The binder covers a patch of leucine, valine and aromatic side chains, rimmed by loops and a few charged residues, on the cobBQ-type glutamine amidotransferase domain of cobyric acid synthase from Mycobacterium sp.

Target sequence: GLRVAAVRLPRISNSTDIEALACEPGVTVRWVTDPADVADADVVVLPGTKATVADLQWLRTAGLAEPIAAHAGAGRPLLGICGGFQMLCRHIDDAVESRAGRVDGLGLLDADIAFAAEKTLRHRTTPLQGYEIHHGQVTRCAADDWAGIGVRRDAVYGTHWHGLFDNDGF

Starting minibinder, 67 residues: GDDDDEDPEERRARIAAKIAAFKRRKRREAGDEDAPVDDLALLEFLLSEGVRPSRAILLLMMYPVNN

Structure prediction before any mutation:
């Protein structure tokens, strides 16, 4: 089967996307915090987080940034969802959530994020059902469109959508 | 149905073959073997072939249109 490593961020905001993915036949999901566990994965997922900048700093301190980049560099899929997508971008300007100001993301997607005081709340119905709920806004993007549900660069994918893996049950 | 009885490896191979054939057809229709094939078009094709949406999204990442 397909082995998915979902990074267990300390402040995960929404685990339902990962839970839905784990329901897909032939998919095995492991929650990981050890850099060594990233090396065996077919797909790595960065989930949403209540504290994007703080969890990004945790991810670096835990030694996870390097094996995640190596995974993507080997052409193996890396998916960031919401806060996880924001971590993959080049720059994050956060005067709202963490008040850290401008910090560097992992730089795997050529896009920038700025946190707005007012959150985005949006239903999505095309090409699939989903929803967005987030304070982080894309302020610059040079990454390619990914099927209308996010952006991509090489093996790196980012989306603000939640619920993408919940479309099977109707 | 067929999906209920099919060995997982056989299903994976069949789906991979369908994706490859789709890409060849799109390039032939464009008159250019190097023409990019759109991610949305592949997603819609997979859905029209009865592929479950969660699996179709995974397949987009595992078999990207320009690799």
């Amino acid at each position: 089967g397909l082995r998915v490593a979902a990074v267990r961020l300390p402040r995960i905001s929404n685990s339902t996307d990962i839970e839905a993915l784990a329901c897909e036949p032939g998919v095995t999901v492991r929650w990981v915090t050890d850099p060594a566990d990233v090396a065996d994965a077919d797909v790595v997922v960065l989930p949403g987080t209540k504290a994007t900048v703080a969890d990004l700093q945790w991810l670096r301190t835990a030694g996870l940034a390097e094996p995640i980049a190596a995974h993507a560099g080997a052409g193996r899929p890396l998916l960031g969802i919401c806060g996880g997508f924001q971590m993959l971008c080049r720059h994050i300007d956060d005067a709202v959530e963490s008040r850290a100001g401008r910090v560097d993301g992992l730089g795997l997607l050529d896009a920038d994020i700025a946190f707005a005081a007012e959150k985005t709340l949006r239903h999505r119905t095309t090409p699939l059902q989903g929803y967005e709920i987030h304070h982080g806004q894309v302020t610059r993007c040079a990454a390619d469109d990914w099927a209308g549900i996010g952006v991509r660069r090489d093996a790196v994918y980012g989306t603000h959508w939640h619920g993408l893996f919940d479309n099977d049950g109707f | 149905g067929d999906d209920d009885d099919e060995d997982p490896e056989e299903r994976r191979a069949r789906i991979a073959a369908k994706i490859a054939a789709f890409k060849r057809r799109k390039r032939r229709e464009a008159g250019d073997e190097d023409a990019p094939v759109d991610d949305l078009a592949l997603l819609e094709f997979l859905l029209s072939e009865g592929v479950r949406p969660s699996r179709a999204i995974l397949l987009l990442m595992m078999y990207p249109v320009n690799n």

All structures and binding outcomes here are predicted, and none is measured. At the start, the binder's third helix lies across the patch, while its second helix meets target Pro127, Trp146, Ala147 and Arg152. Each variant is built on and compared with the template, the best design so far, and replaces it only by improving on it.

## Variant 1: positions 61 and 64

Following the mutations Met61 to Trp and Pro64 to Met, the binder is predicted to bind far more weakly. In the template, Met61 of the third helix nestles among target Pro77, Leu79, Trp146 and Tyr157, while binder loop residue Pro64 only grazes the surface. The variant cannot be placed reliably on the target. A rigid indole may not fit where flexible methionine does, although the two mutations are not tested apart.

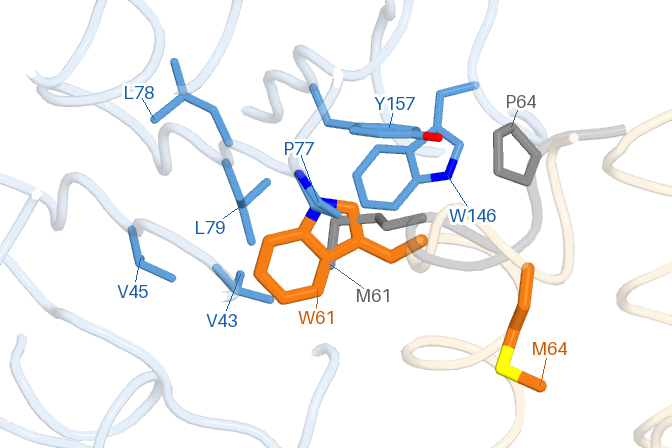
Met61 to Trp and Pro64 to Met, with old side chains gray, new ones orange, and target residues including Pro77, Trp146 and Tyr157 blue. Throughout, dashed lines are the polar contacts of just the one model drawn; only those that persist from model to model count as bonds in the text.

## Variant 2: positions 36, 52 and 54

As for Pro36 to Asp, Arg52 to Ser and Ser54 to Phe, modelled binding ends up far worse. Binder position 36 makes no lasting contact either way. Loop residue 52 loses its salt bridge to target Glu24, and position 54 in the third helix trades hydrogen bonds with target Phe165 and Asp168 for wider packing that reaches Leu21. Lost polar contacts and added bulk could both contribute.

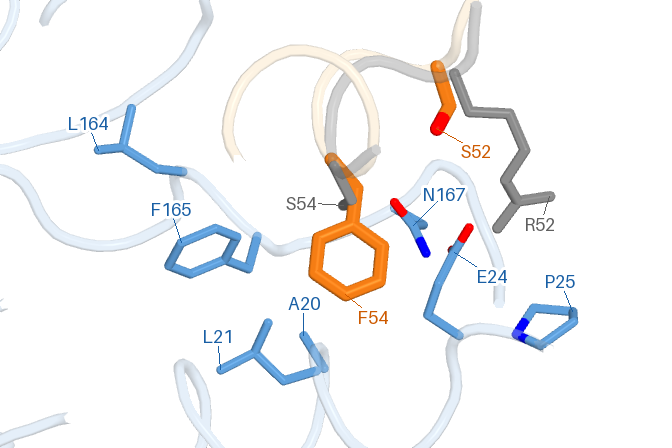
Ser54 to Phe and Arg52 to Ser, with target Leu21, Glu24 and Phe165.

## Variant 3: position 54

For Ser54 to Ala, the predicted verdict is a roughly equivalent binder, so the template stands. Alanine still rests on target Phe165 but gives up the serine's hydrogen bonds. Those bonds thus appear dispensable, and any harm from phenylalanine here more likely comes from its size.

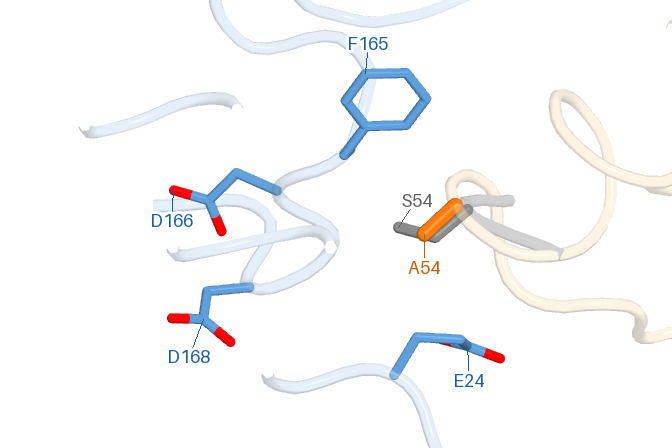
Ser54 to Ala, with target Glu24, Phe165 and Asp168.

## Variant 4: position 52

Following Arg52 to His, the binder is expected to bind about as strongly as before, and the mutation is not kept. The salt bridge to target Glu24 gives way to a hydrogen bond with the target's Asn167 backbone and contact with its Phe170. Either the new contacts compensate or the bridge contributes little.

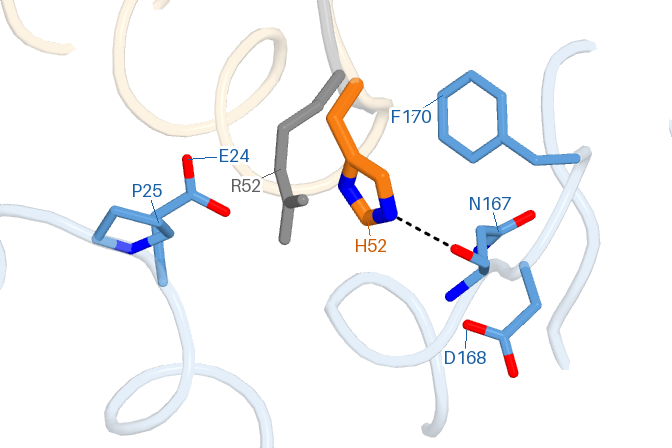
Arg52 to His, with target Glu24, Asn167 and Phe170.

## Variant 5: position 39

With Asp39 to Tyr, the binder ends up binding worse in the prediction. Asp39, in its second helix, lies against target Trp146 and Ala147 and forms a salt bridge with Arg152. Tyrosine touches the same residues but is uncharged, suggesting that packing cannot replace this ion pair.

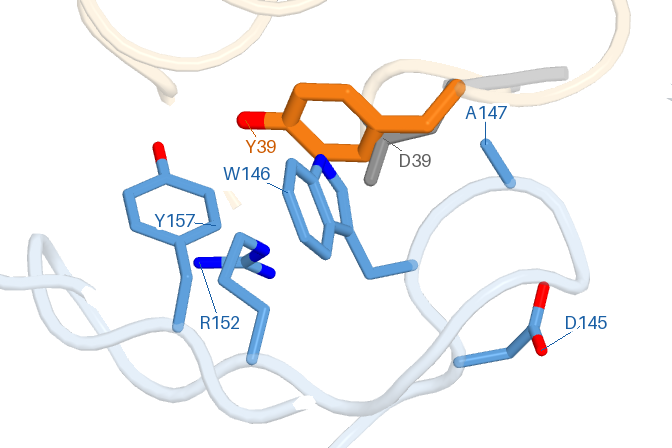
Asp39 to Tyr, with target Trp146, Ala147 and Arg152.

## Variant 6: position 57

The computed verdict on Ile57 to Phe is a greatly impaired binder. From the third helix, Ile57 reaches into a hydrophobic cluster of target Leu128, Trp146, Leu164 and Phe165. Phenylalanine keeps the leucines and gains target Ile149, but loses the aromatic partners. Since both side chains are nonpolar, shape is the likely difficulty.

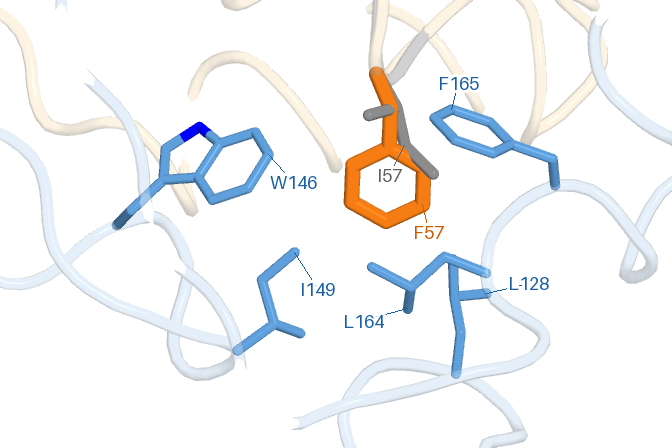
Ile57 to Phe, with target Leu128, Trp146, Ile149, Leu164 and Phe165.

## Variant 7: positions 39, 55 and 57

Following Asp39 to Arg, Arg55 to Ala and Ile57 to Tyr, predicted binding is far weaker. No dependable model of the complex emerges, so only the old contacts offer clues. The mutations would set a positive charge beside target Arg152, remove the third helix's salt bridge to target Glu24, and push a phenol into the hydrophobic cluster. None can be blamed individually.

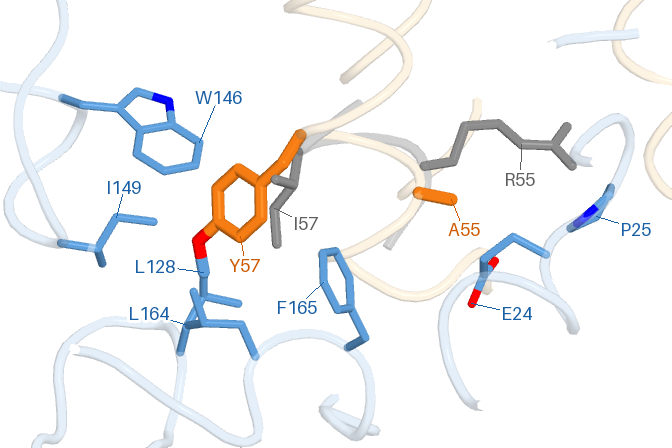
Ile57 to Tyr and Arg55 to Ala, with target Glu24, Leu128, Trp146 and Phe165.

## Variant 8: positions 52, 55 and 62

As for Arg52 to Asn, Arg55 to Asp and Met62 to Ile, the binder ends up with better predicted binding and becomes the template. Binder Asn52 hydrogen-bonds to target Glu24 and Asp168, while Ile62 in the third helix keeps contact with target Leu2 but leaves Pro77. The first helix also engages, with Pro8 against target Pro25 and Gly26, and Glu9 hydrogen-bonded to the backbone of target Gly1.

Binder Asp55, however, puts a negative charge next to target Glu24. The gains presumably outweigh this repulsion: a set of mutations can help even if not every member does.

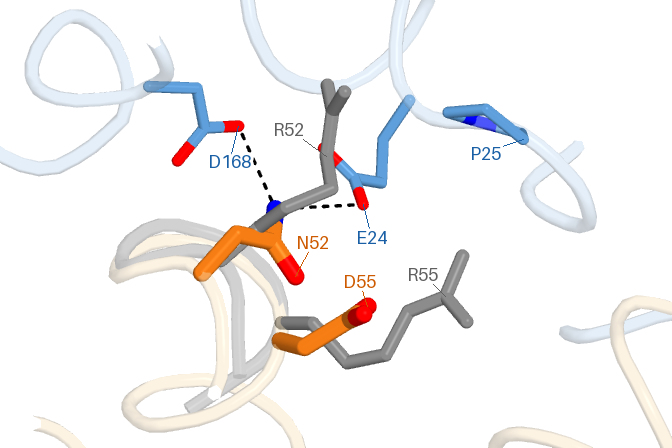
Arg52 to Asn and Arg55 to Asp, with target Glu24, Pro25 and Asp168.

## Variant 9: positions 57 and 58

For Ile57 to Lys with Leu58 to Val, the prediction is a severely impaired binder. Its position on the target becomes uncertain. Burying a charged lysine in the hydrophobic cluster would be costly, and the shorter valine might lose target Leu21 or destabilize the third helix, but these effects cannot be separated.

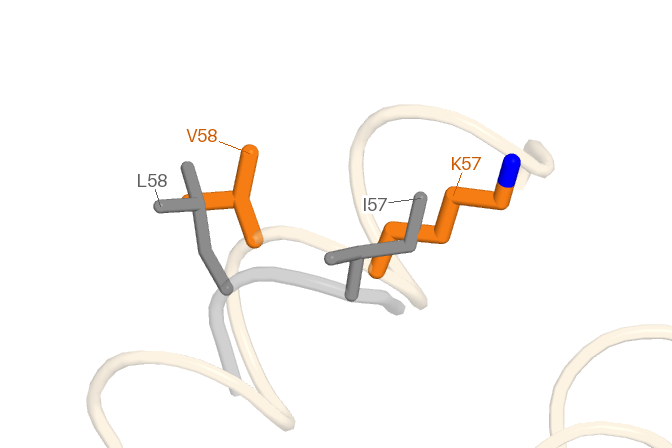
Ile57 to Lys and Leu58 to Val, with the old binder superimposed on the new pose and no target residue near enough to draw.

## Variant 10: positions 4 and 67

Following Asp4 to Pro and Asn67 to Gln, the binder is predicted to bind more strongly, and both mutations enter the template. They lie in the binder's terminal loops, and neither position touches the target consistently before or after. The contacts do not explain this gain.

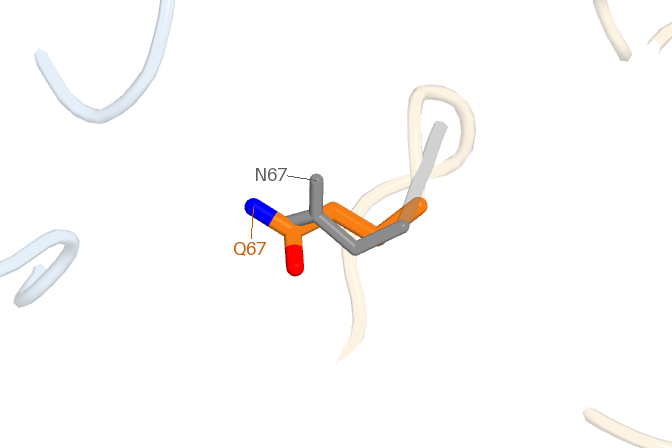
Asn67 to Gln, with no target residue close enough to show.

## Variant 11: positions 40 and 65

With Leu40 to Met and Val65 to Trp, computed binding ends up worse. In the second helix, Met40 retains target Ala147 but loses Pro127. Binder loop residue 65, which only brushed target Arg152, now lies against target Asp42, Arg76 and Pro77, while binder Glu9 and Asp39 lose hydrogen bonds to the target backbone. The added surface apparently fails to repay the losses.

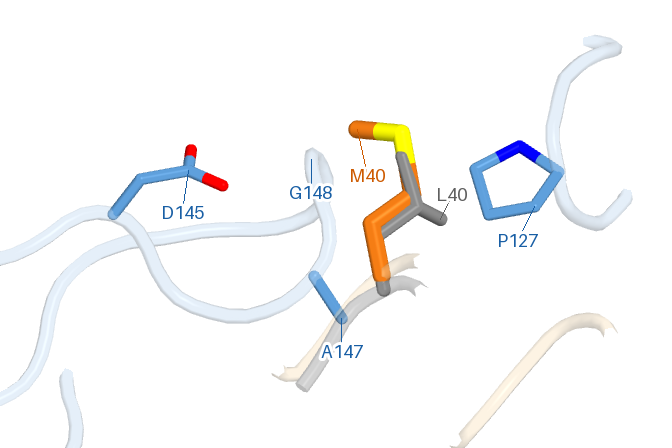
Leu40 to Met, with target Pro127 and Ala147.

## Variant 12: positions 9, 11 and 53

The predicted verdict on Glu9 to Ser, Arg11 to Phe and Pro53 to Ser is an impaired binder. The first helix loses its hydrogen bond to target Gly1 and the arginine's light contact with target Glu24 and Pro25. At the start of the third helix, Ser53 keeps target Leu128 but exchanges Asn167 and Asp168 for Phe170 and a hydrogen bond to the Leu164 backbone. Weaker anchoring of the first helix or the loss of proline's rigidity may be responsible.

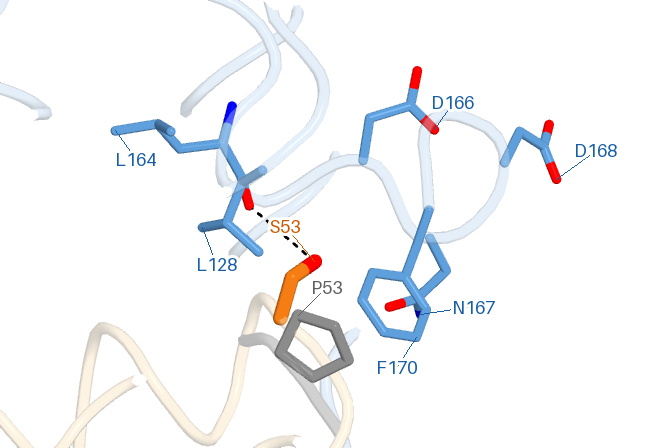
Pro53 to Ser, with target Leu128, Leu164, Asn167 and Phe170.

## Variant 13: positions 11 and 39

Following Arg11 to Lys and Asp39 to Trp, the modelled binder binds far more weakly. Its position 11 stays positive and peripheral. Binder Trp39 leans on target Trp146, Arg152 and Tyr157, but forfeits the salt bridge and a hydrogen bond to the target's Ala147 backbone. The earlier tyrosine result makes the missing acid a plausible cause, though it is not isolated here.

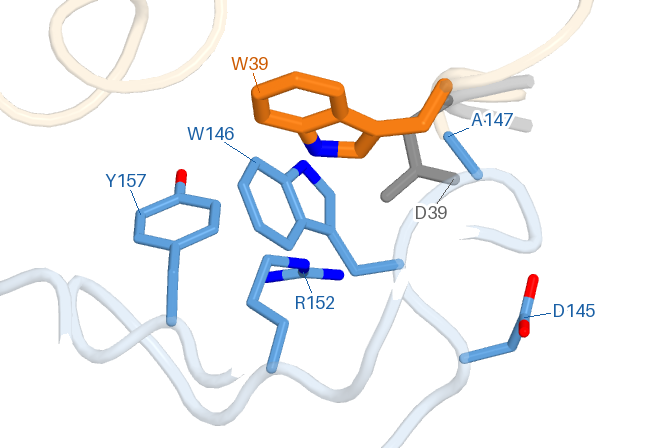
Asp39 to Trp, with target Trp146, Arg152 and Tyr157.

## Variant 14: position 55

As for Asp55 to Tyr, the binder ends up binding slightly better in the prediction, and the template takes the mutation. Tyrosine removes the like charge beside target Glu24 and lies against both that residue and target Val27. Binder Leu58 also reaches target Val27, while the second helix loses some contact with target Ala147. Relieved repulsion and new packing plausibly account for the small gain.

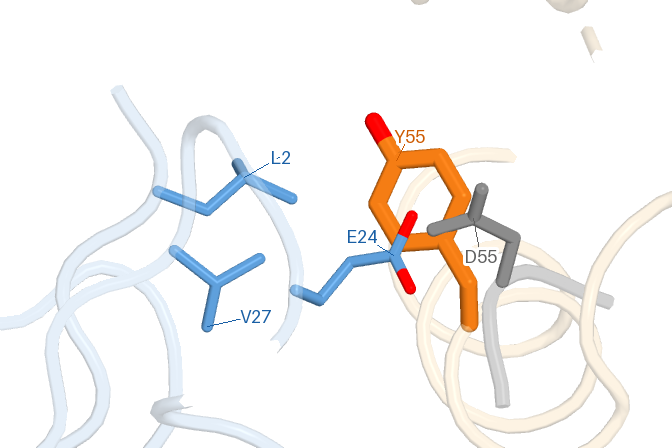
Asp55 to Tyr, with target Leu2, Glu24 and Val27.

## Variant 15: positions 39 and 62

For Asp39 to Glu with Ile62 to Leu, the computed verdict is an about equivalent binder, leaving the template unchanged. Binder Glu39 preserves the salt bridge to target Arg152, and binder Leu62 touches target Pro77 as well as Leu2. This fits the idea that charge matters more than exact length at position 39.

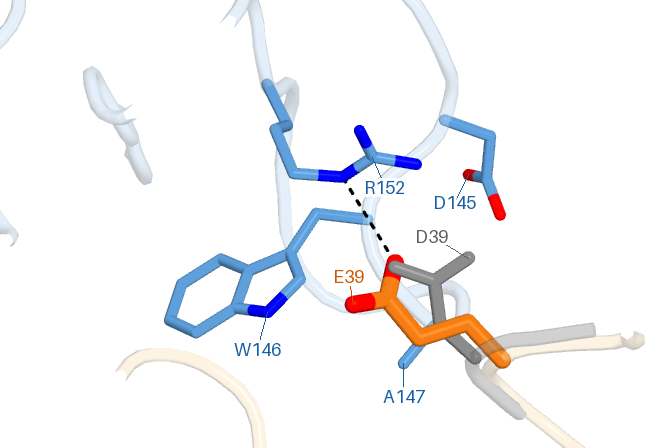
Asp39 to Glu, with target Trp146, Ala147 and Arg152.

## The resulting design

The best design is variant 14, predicted to bind far better than the start. It carries Asp4 to Pro, Arg52 to Asn, Arg55 to Tyr (by way of Asp), Met62 to Ile and Asn67 to Gln.

Final sequence: GDDPDEDPEERRARIAAKIAAFKRRKRREAGDEDAPVDDLALLEFLLSEGVNPSYAILLLMIYPVNQ

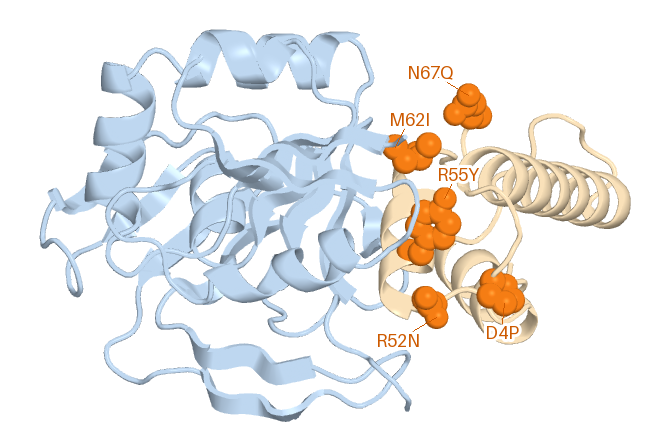
The whole final complex, with the target pale blue, the binder pale orange and side chains that differ from the start as orange spheres.

## What the target wants

The predictions favor a helix that presents aliphatic side chains to the hydrophobic patch: binder Ile57 among target Leu128, Trp146, Leu164 and Phe165, binder Met61 beside target Leu79 and Tyr157, and binder Leu58 and Ile62 over target Leu2. On the second helix they favor an acid at position 39, paired with target Arg152, and more tentatively leucine at 40.

The rim appears more permissive. Binder position 54 accepts small serine or alanine, and 52 accepts several hydrogen-bonding side chains. At 55, facing target Glu24, tyrosine is slightly preferred to aspartate.

The clearest changes to avoid, according to the predictions, are aromatic rings at binder positions 39 and 57. Combined mutations also cast doubt on a charge at 57, bulky rings at 54 or 61, and disturbing binder Pro53 or the first helix's contacts.